# Substitutions in a nanobody against glutaredoxin

Target, glutaredoxin: MSQVVVYSSDWCPYCMRAKALLEKKGVAFEEIKVDGKPQVRAEMAQKAGRTSVPQIWIGAKHIGGCDDLFALERAGKLDALLLV

Starting nanobody, numbered sequentially along the chain: EVQLVESGGGLVQAGGSLRLSCAASGFTDEIILTDWYRQAPGKQRVVVASITSGGSTNYSNSVKGRFTISRDNAKNTVYLQMNSLKPEDTAVYYCAALTPYSEGSLSDYYWGQGTQVTVSS

Predicted complex (target, then binder):
Amino acid sequence: MSQVVVYSSDWCPYCMRAKALLEKKGVAFEEIKVDGKPQVRAEMAQKAGRTSVPQIWIGAKHIGGCDDLFALERAGKLDALLLV
Amino acid sequence: EVQLVESGGGLVQAGGSLRLSCAASGFTDEIILTDWYRQAPGKQRVVVASITSGGSTNYSNSVKGRFTISRDNAKNTVYLQMNSLKPEDTAVYYCAALTPYSEGSLSDYYWGQGTQVTVSS
Repeated sequence: MSQVVVYSSDWCPYCMRAKALLEKKGVAFEEIKVDGKPQVRAEMAQKAGRTSVPQIWIGAKHIGGCDDLFALERAGKLDALLLV
Repeated sequence: EVQLVESGGGLVQAGGSLRLSCAASGFTDEIILTDWYRQAPGKQRVVVASITSGGSTNYSNSVKGRFTISRDNAKNTVYLQMNSLKPEDTAVYYCAALTPYSEGSLSDYYWGQGTQVTVSS
């Protein structure tokens, strides 16, 4: 059981790229929209140490953004993180 | 060879409709995301609609409610149905495809040659 959380916004090409990879892996994820919600965006920034979307967690592990997610896939490490 | 070929562009009166097609061939990896971008004269290329292989879609605010992106997996083709067209929709429209082995940047996309859409008032 891996709980995947993605902070995103409605018009966000990198968010779509990240979601596309997660959907390819067949994993369900919770999407938290930051549009018009400055407290939610501030919470994300505090937890992630970054202000940009997307920000991705797999369980308790902060993965980072879109580039970080794809780097794990290129290294062959993403599948193991998604398995629990 | 990997190819994306756009078609369906043309001249249309404001309020009219067009359907663009993006046909993919030669891909050995699954395309996980297909975007439609557009580039108006003198402007940067911007994304207007996206569809994932899982069926998720997204639209820019300027086209939401007017444009619909869809796919036909049997034909390896993604469509953009453009309704209620406005002169500001005039642009070259490009399809772009992403595979899992891309680094997730625009430089990692495969691009078509583009198809011109012109909307007269």

Every structure and binding outcome here is a prediction from a modelled interface, not a measurement.

## E30Q and L106E

Binder E30 forms a salt bridge with target K24, and L106 grazes target R17. This mutant's predicted binding is on par with that of the parent, the starting design, which is kept.

Q30 hydrogen-bonds to target K24, suggesting that a neutral partner can serve there, while E106 has no lasting contact. Binder V47 loses target P13, and Y109 loses its hydrogen bond to target R17.

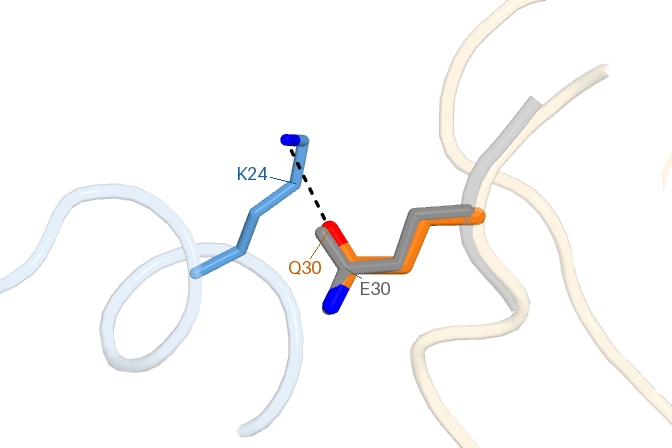
E30Q beside target K24, with the old side chain gray, the new one orange and the target blue. Dashes in these pictures mark polar contacts in a single prediction; only those that persist from model to model count as bonds in the text.

## T52S, Y101D and E103R

Binder T52 rests against target A20 and hydrogen-bonds to E23. Binder Y101 has no steady partner, and E103 brushes target R74. Set against the parent, the mutant is inferior in predicted binding and is dropped.

No reliable pose emerges, so the contacts cannot identify the cause.

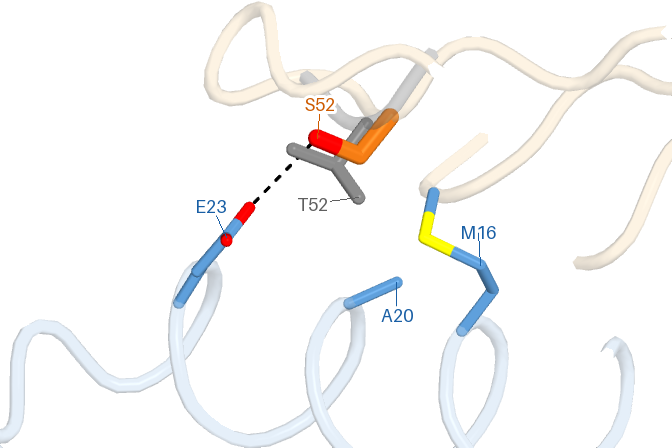
T52S with target M16, A20 and E23.

## N58F and Y109W

Binder N58 hydrogen-bonds to the target's D10 backbone and lies against M16. Binder Y109 both packs against and hydrogen-bonds to target R17. With these substitutions, the nanobody is predicted to bind more loosely, so the parent stays.

The pose is uncertain. Phenylalanine cannot supply asparagine's hydrogen bond and tryptophan lacks tyrosine's hydroxyl, so either could contribute.

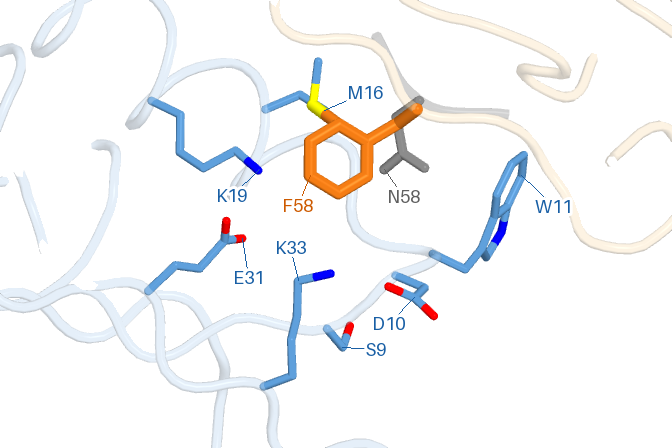
N58F among target residues including D10, W11 and M16.

## T52D, E103R and Y109A

Binder T52 contacts target A20 and E23, E103 skims target R74, and Y109 holds target R17. Modelled binding moves sharply downward from the parent, and the mutant is discarded.

Without a dependable pose, the likely costs are an acid placed near target E23 and removal of the ring that meets target R17.

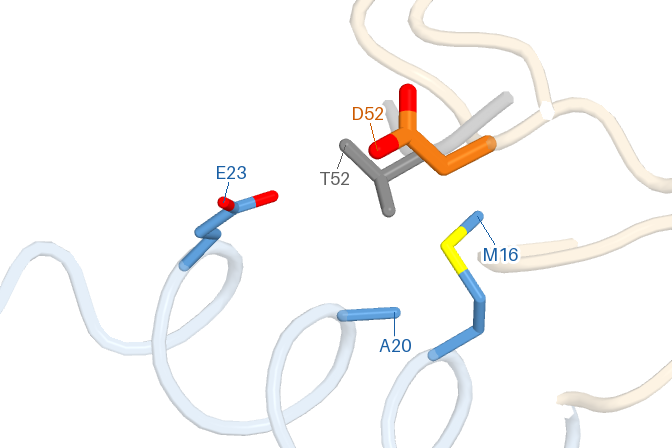
T52D with target M16, A20 and E23.

## T52S

Binder T52, in CDR2 against target A20 and E23, now changes alone. The predicted affinity trails far behind the parent's, so threonine stays.

The mutant cannot be placed reliably. Serine keeps the hydroxyl but lacks the methyl group, which may pack against target A20 and orient the hydrogen bond. Why the earlier triple mutant containing T52S suffers less is unexplained.

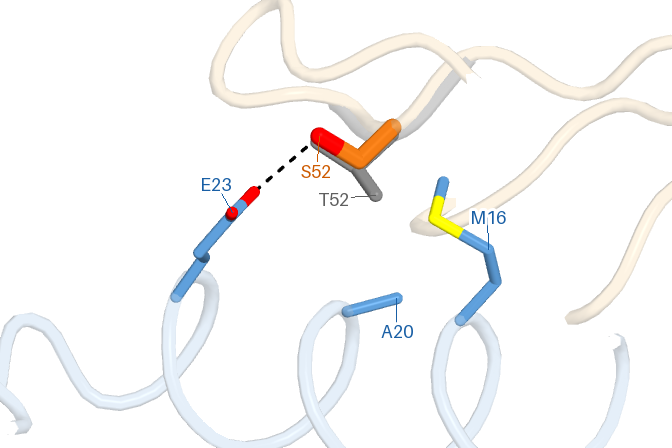
T52S beside target M16, A20 and E23.

## G104E, S105E and Y109W

In the binder's CDR3, G104 grazes target F70, S105 has no steady contact, and Y109 engages target R17. Predicted binding is much weaker than that of the parent, which is retained.

No trustworthy pose results. Both mutants carrying Y109W fare poorly, but neither isolates it, and replacing flexible glycine or adding adjacent acids could also disturb the loop.

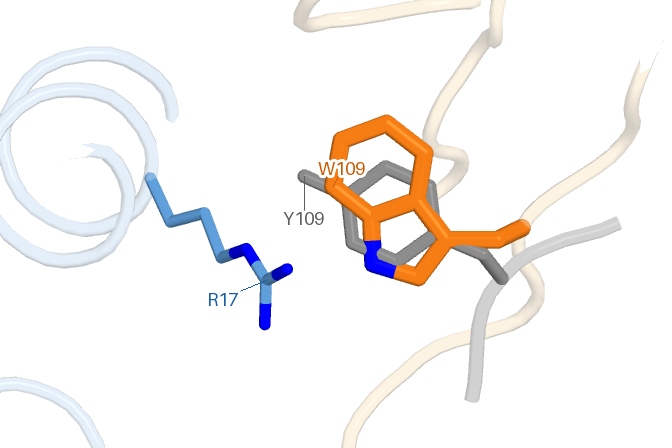
Y109W beside target R17.

## S50L

Binder S50, in CDR2, sits against target M16. Compared with the parent, the mutant is superior in predicted binding and becomes the new parent.

L50 reaches target W11 and P13 as well as M16, and binder N58 gains a hydrogen bond to the target's C12 backbone. Leucine probably covers this nonpolar patch more fully than small, polar serine.

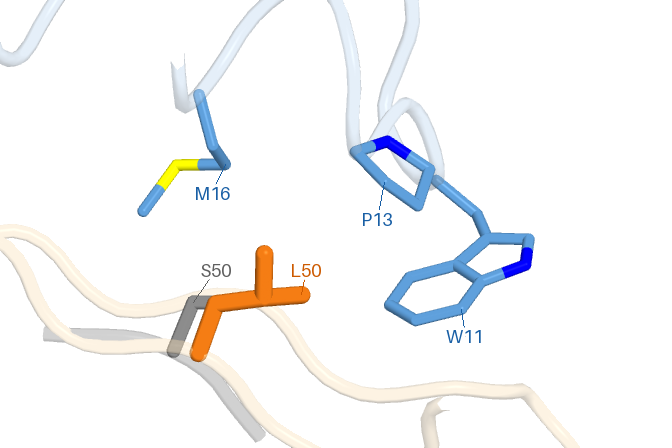
S50L with target W11, P13 and M16.

## L33Y

Binder L33, in CDR1, lies against M16 and R17 on a target helix. Once tyrosine is in place, the nanobody is expected to bind far more loosely than the parent, so leucine is kept.

The model finds no convincing pose. The larger, rigid ring may not fit the space that leucine occupies.

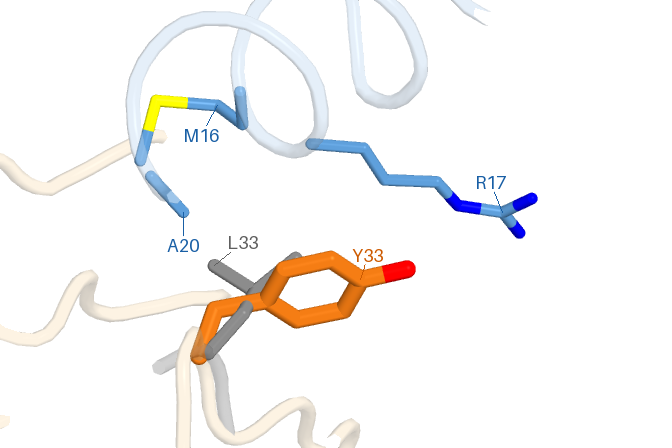
L33Y laid onto the parent's pose, with target M16, R17 and A20.

## G54V and Y101L

Binder G54 brushes target E23, while Y101 in this parent packs against and hydrogen-bonds to target E73. Per the model, binding moves neither up nor down, and the parent stands.

V54 now leans on target E23, whereas L101 only skims target E73 and R74. A gain may offset a loss, or neither may matter much.

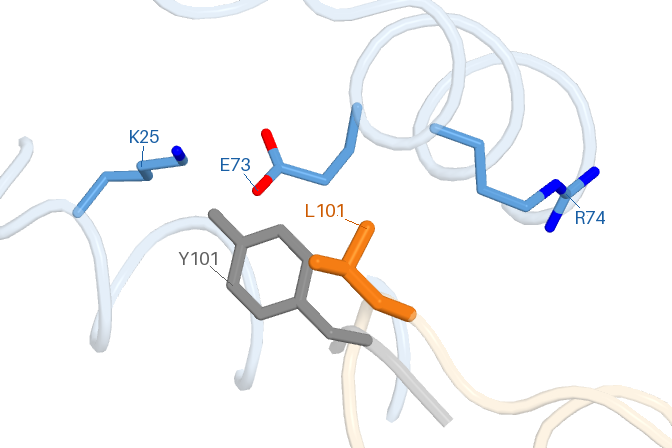
Y101L with target K25, E73 and R74.

## I32M and L98W

Binder I32 nestles among target A20, L21, K24 and F70, and binder L98 meets target R17 and F70. The computed affinity falls far short of the parent's, and neither substitution is kept.

The pose is unresolved. Both positions border target F70, so a longer chain and a bulky ring may crowd the same region, though their effects cannot be separated.

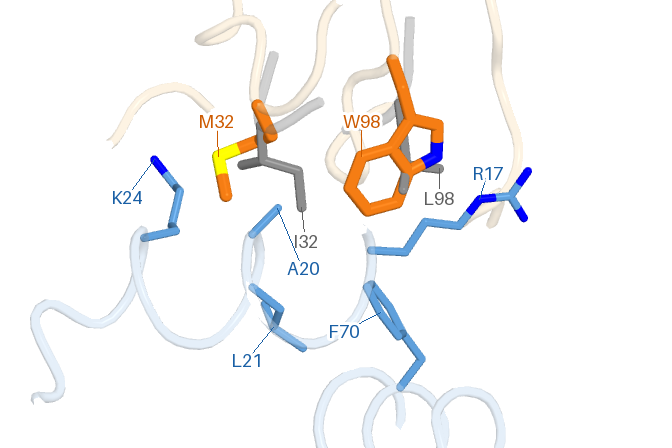
I32M and L98W with target R17, A20, L21, K24 and F70.

## Y59H and E103R

Binder Y59 lightly touches target W11, and E103 has no steady contact in this parent. The mutant's predicted binding is stronger, and both substitutions carry forward.

H59 stays at the fringe of target W11, and R103 grazes target D67 and R74. The backbone of binder S102 gains a hydrogen bond to target R74, while Y101 stops packing against target E73. CDR3 may settle differently, but neither substitution can be credited alone.

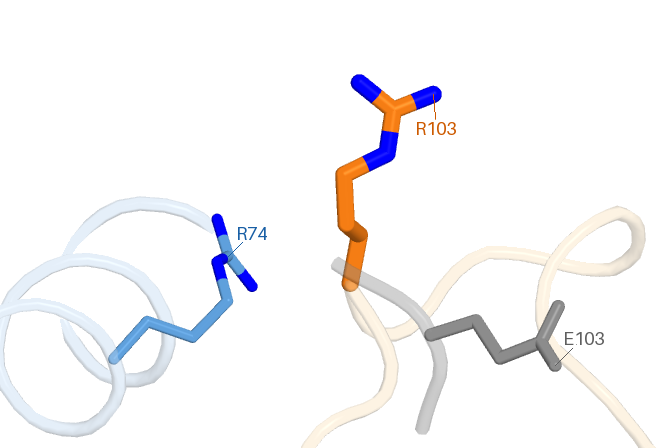
E103R near target R74, with the old binder laid onto the new pose.

## S56G and S105G

Binder S56 hydrogen-bonds to target E23, and S105 brushes target R17. Against the parent, modelled binding proves inferior, so both serines stay.

G56 only skims target M16, and G105 has no lasting contact. The missing hydrogen bond is a plausible cause, although two glycines could also loosen their loops.

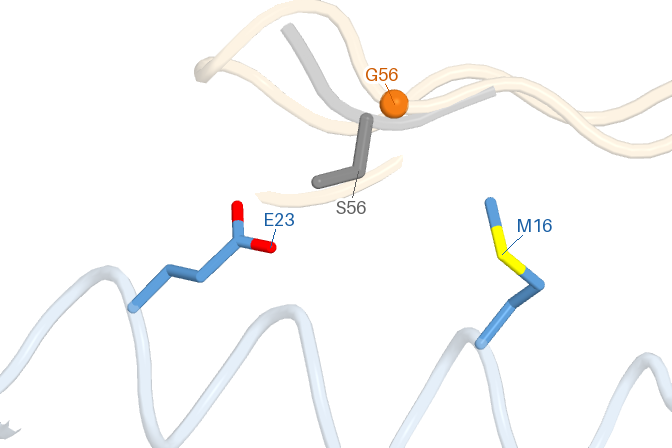
S56G with target M16 and E23.

## E30Y, G54K and T57E

Binder E30 packs against target K24 and forms a salt bridge with it. Binder G54 and T57 graze target E23 and M16, respectively. With all three substitutions, the nanobody is predicted to bind more tightly and becomes the parent.

Y30 has no steady contact, but the backbone of binder D29 now hydrogen-bonds to target K24. K54 lies against target E23, and E57 still only grazes target M16. Lysine may suit the acidic E23, though no salt bridge appears and its contribution is not isolated.

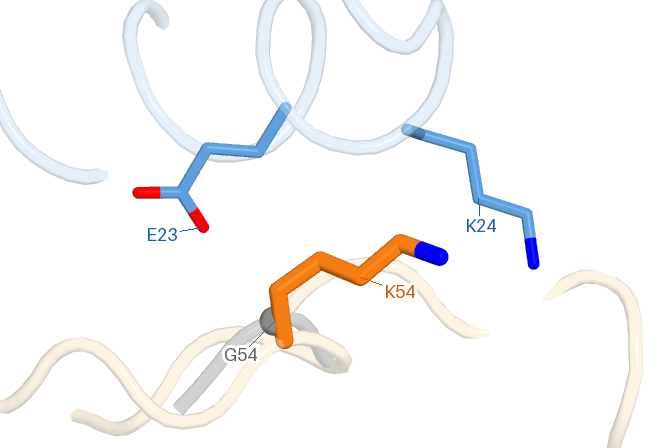
G54K with target E23 and K24.

## L50I, S56G and Y109H

Binder L50 covers target W11, P13 and M16. Binder S56 hydrogen-bonds to target E23, and Y109 holds target R17. Computed binding moves steeply downward, and the parent is retained.

I50 keeps the same partners, but G56 loses the hydrogen bond and H109 scarcely reaches target R17. Binder T52 stops packing against target E23, while P100 gains packing against target L21. The lost hydrogen bonds seem likelier causes than isoleucine's shape.

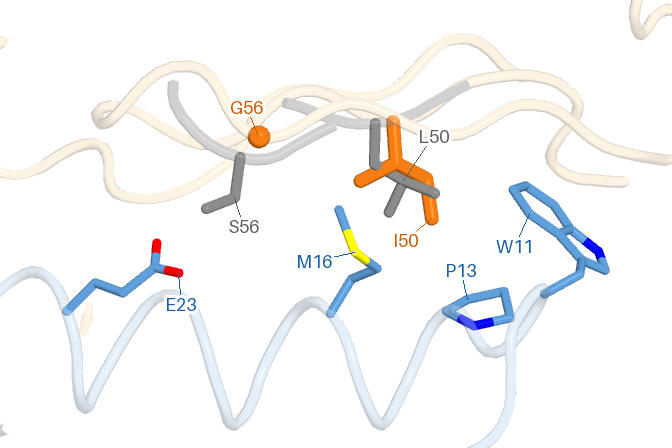
L50I and S56G with target W11, P13, M16 and E23.

## L33D and P100D

Binder L33 rests on target M16, R17 and A20, while binder P100 skirts target L21, F70, E73 and R74. The predicted affinity lags far behind the parent's, and the mutant is dropped.

No reliable pose is found. Burying acids against partly nonpolar surfaces is probably costly, and losing proline may reshape CDR3.

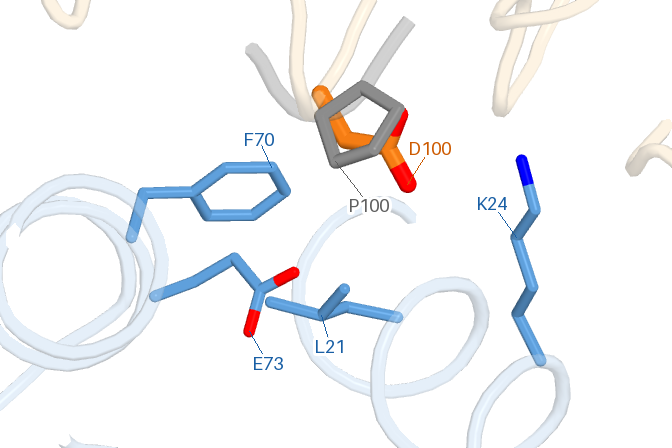
P100D with target L21, K24, F70 and E73.

## T52D, K54R and H59Y

Binder T52 packs against target A20 and E23, hydrogen-bonding to the latter. Binder K54 also meets target E23, and H59 brushes target W11. Predicted binding is far weaker than that of the parent, which stays.

D52 rests on target M16 with its negative charge close to E23, while R54 and Y59 keep their predecessors' contacts. Binder L33 loses target A20, and S56 loses its hydrogen bond to target E23. Charge repulsion is the likely cause, consistent with the other T52D mutant, though neither isolates it.

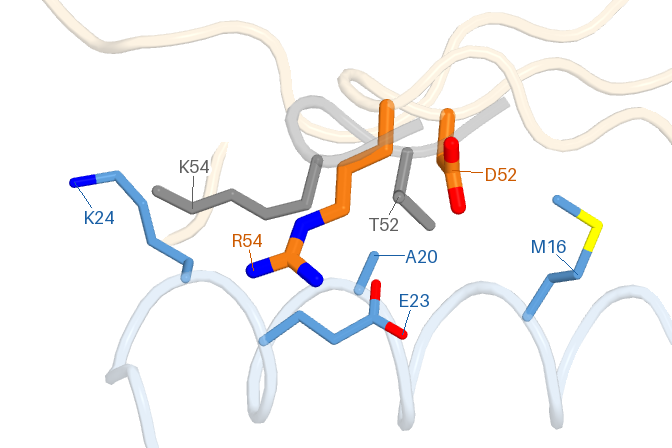
T52D and K54R with target M16, A20, E23 and K24.

## The design with E30Y, S50L, G54K, T57E, Y59H and E103R

The highest-ranked design, predicted to bind far better than the start, is: EVQLVESGGGLVQAGGSLRLSCAASGFTDYIILTDWYRQAPGKQRVVVALITSKGSENHSNSVKGRFTISRDNAKNTVYLQMNSLKPEDTAVYYCAALTPYSRGSLSDYYWGQGTQVTVSS

Its interface is confidently modelled and includes a salt bridge from binder D108 to target R74.

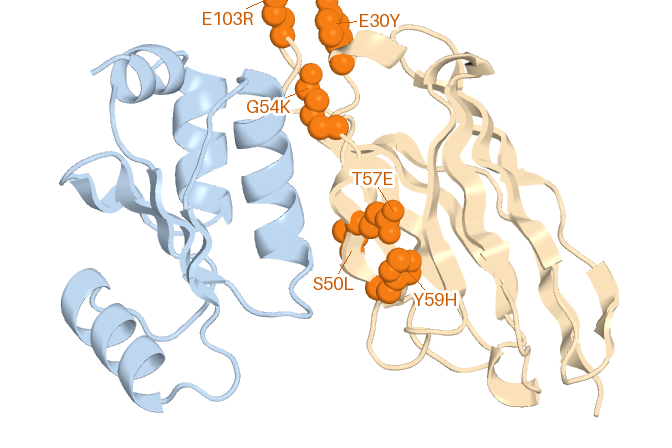
The whole final complex, with the target pale blue, the binder pale orange and side chains that differ from the start as orange spheres.

## What glutaredoxin wants from a binder

The predictions favor closely fitting aliphatic side chains: binder L50 over target W11, P13 and M16, and binder I32, L33 and L98 against the target's helical face around R17, A20 and F70. Binder framework residues V47 and S60 add packing against target W11.

They also favor keeping the surrounding hydrogen bonds: binder T52 and S56 to target E23, N58 to the target's D10 and C12 backbone, and Y109 to target R17. Binder positions 30, 54, 57, 59 and 103 appear more permissive, and the salt bridge from position 30 seems dispensable.

The clearest substitutions to avoid are T52S and L33Y, each predicted to weaken binding greatly on its own. Combined mutants argue more tentatively against acids at binder positions 33, 52 and 100, longer or bulkier side chains at 32 and 98, and replacing the hydrogen-bonding residues at 56, 58 and 109.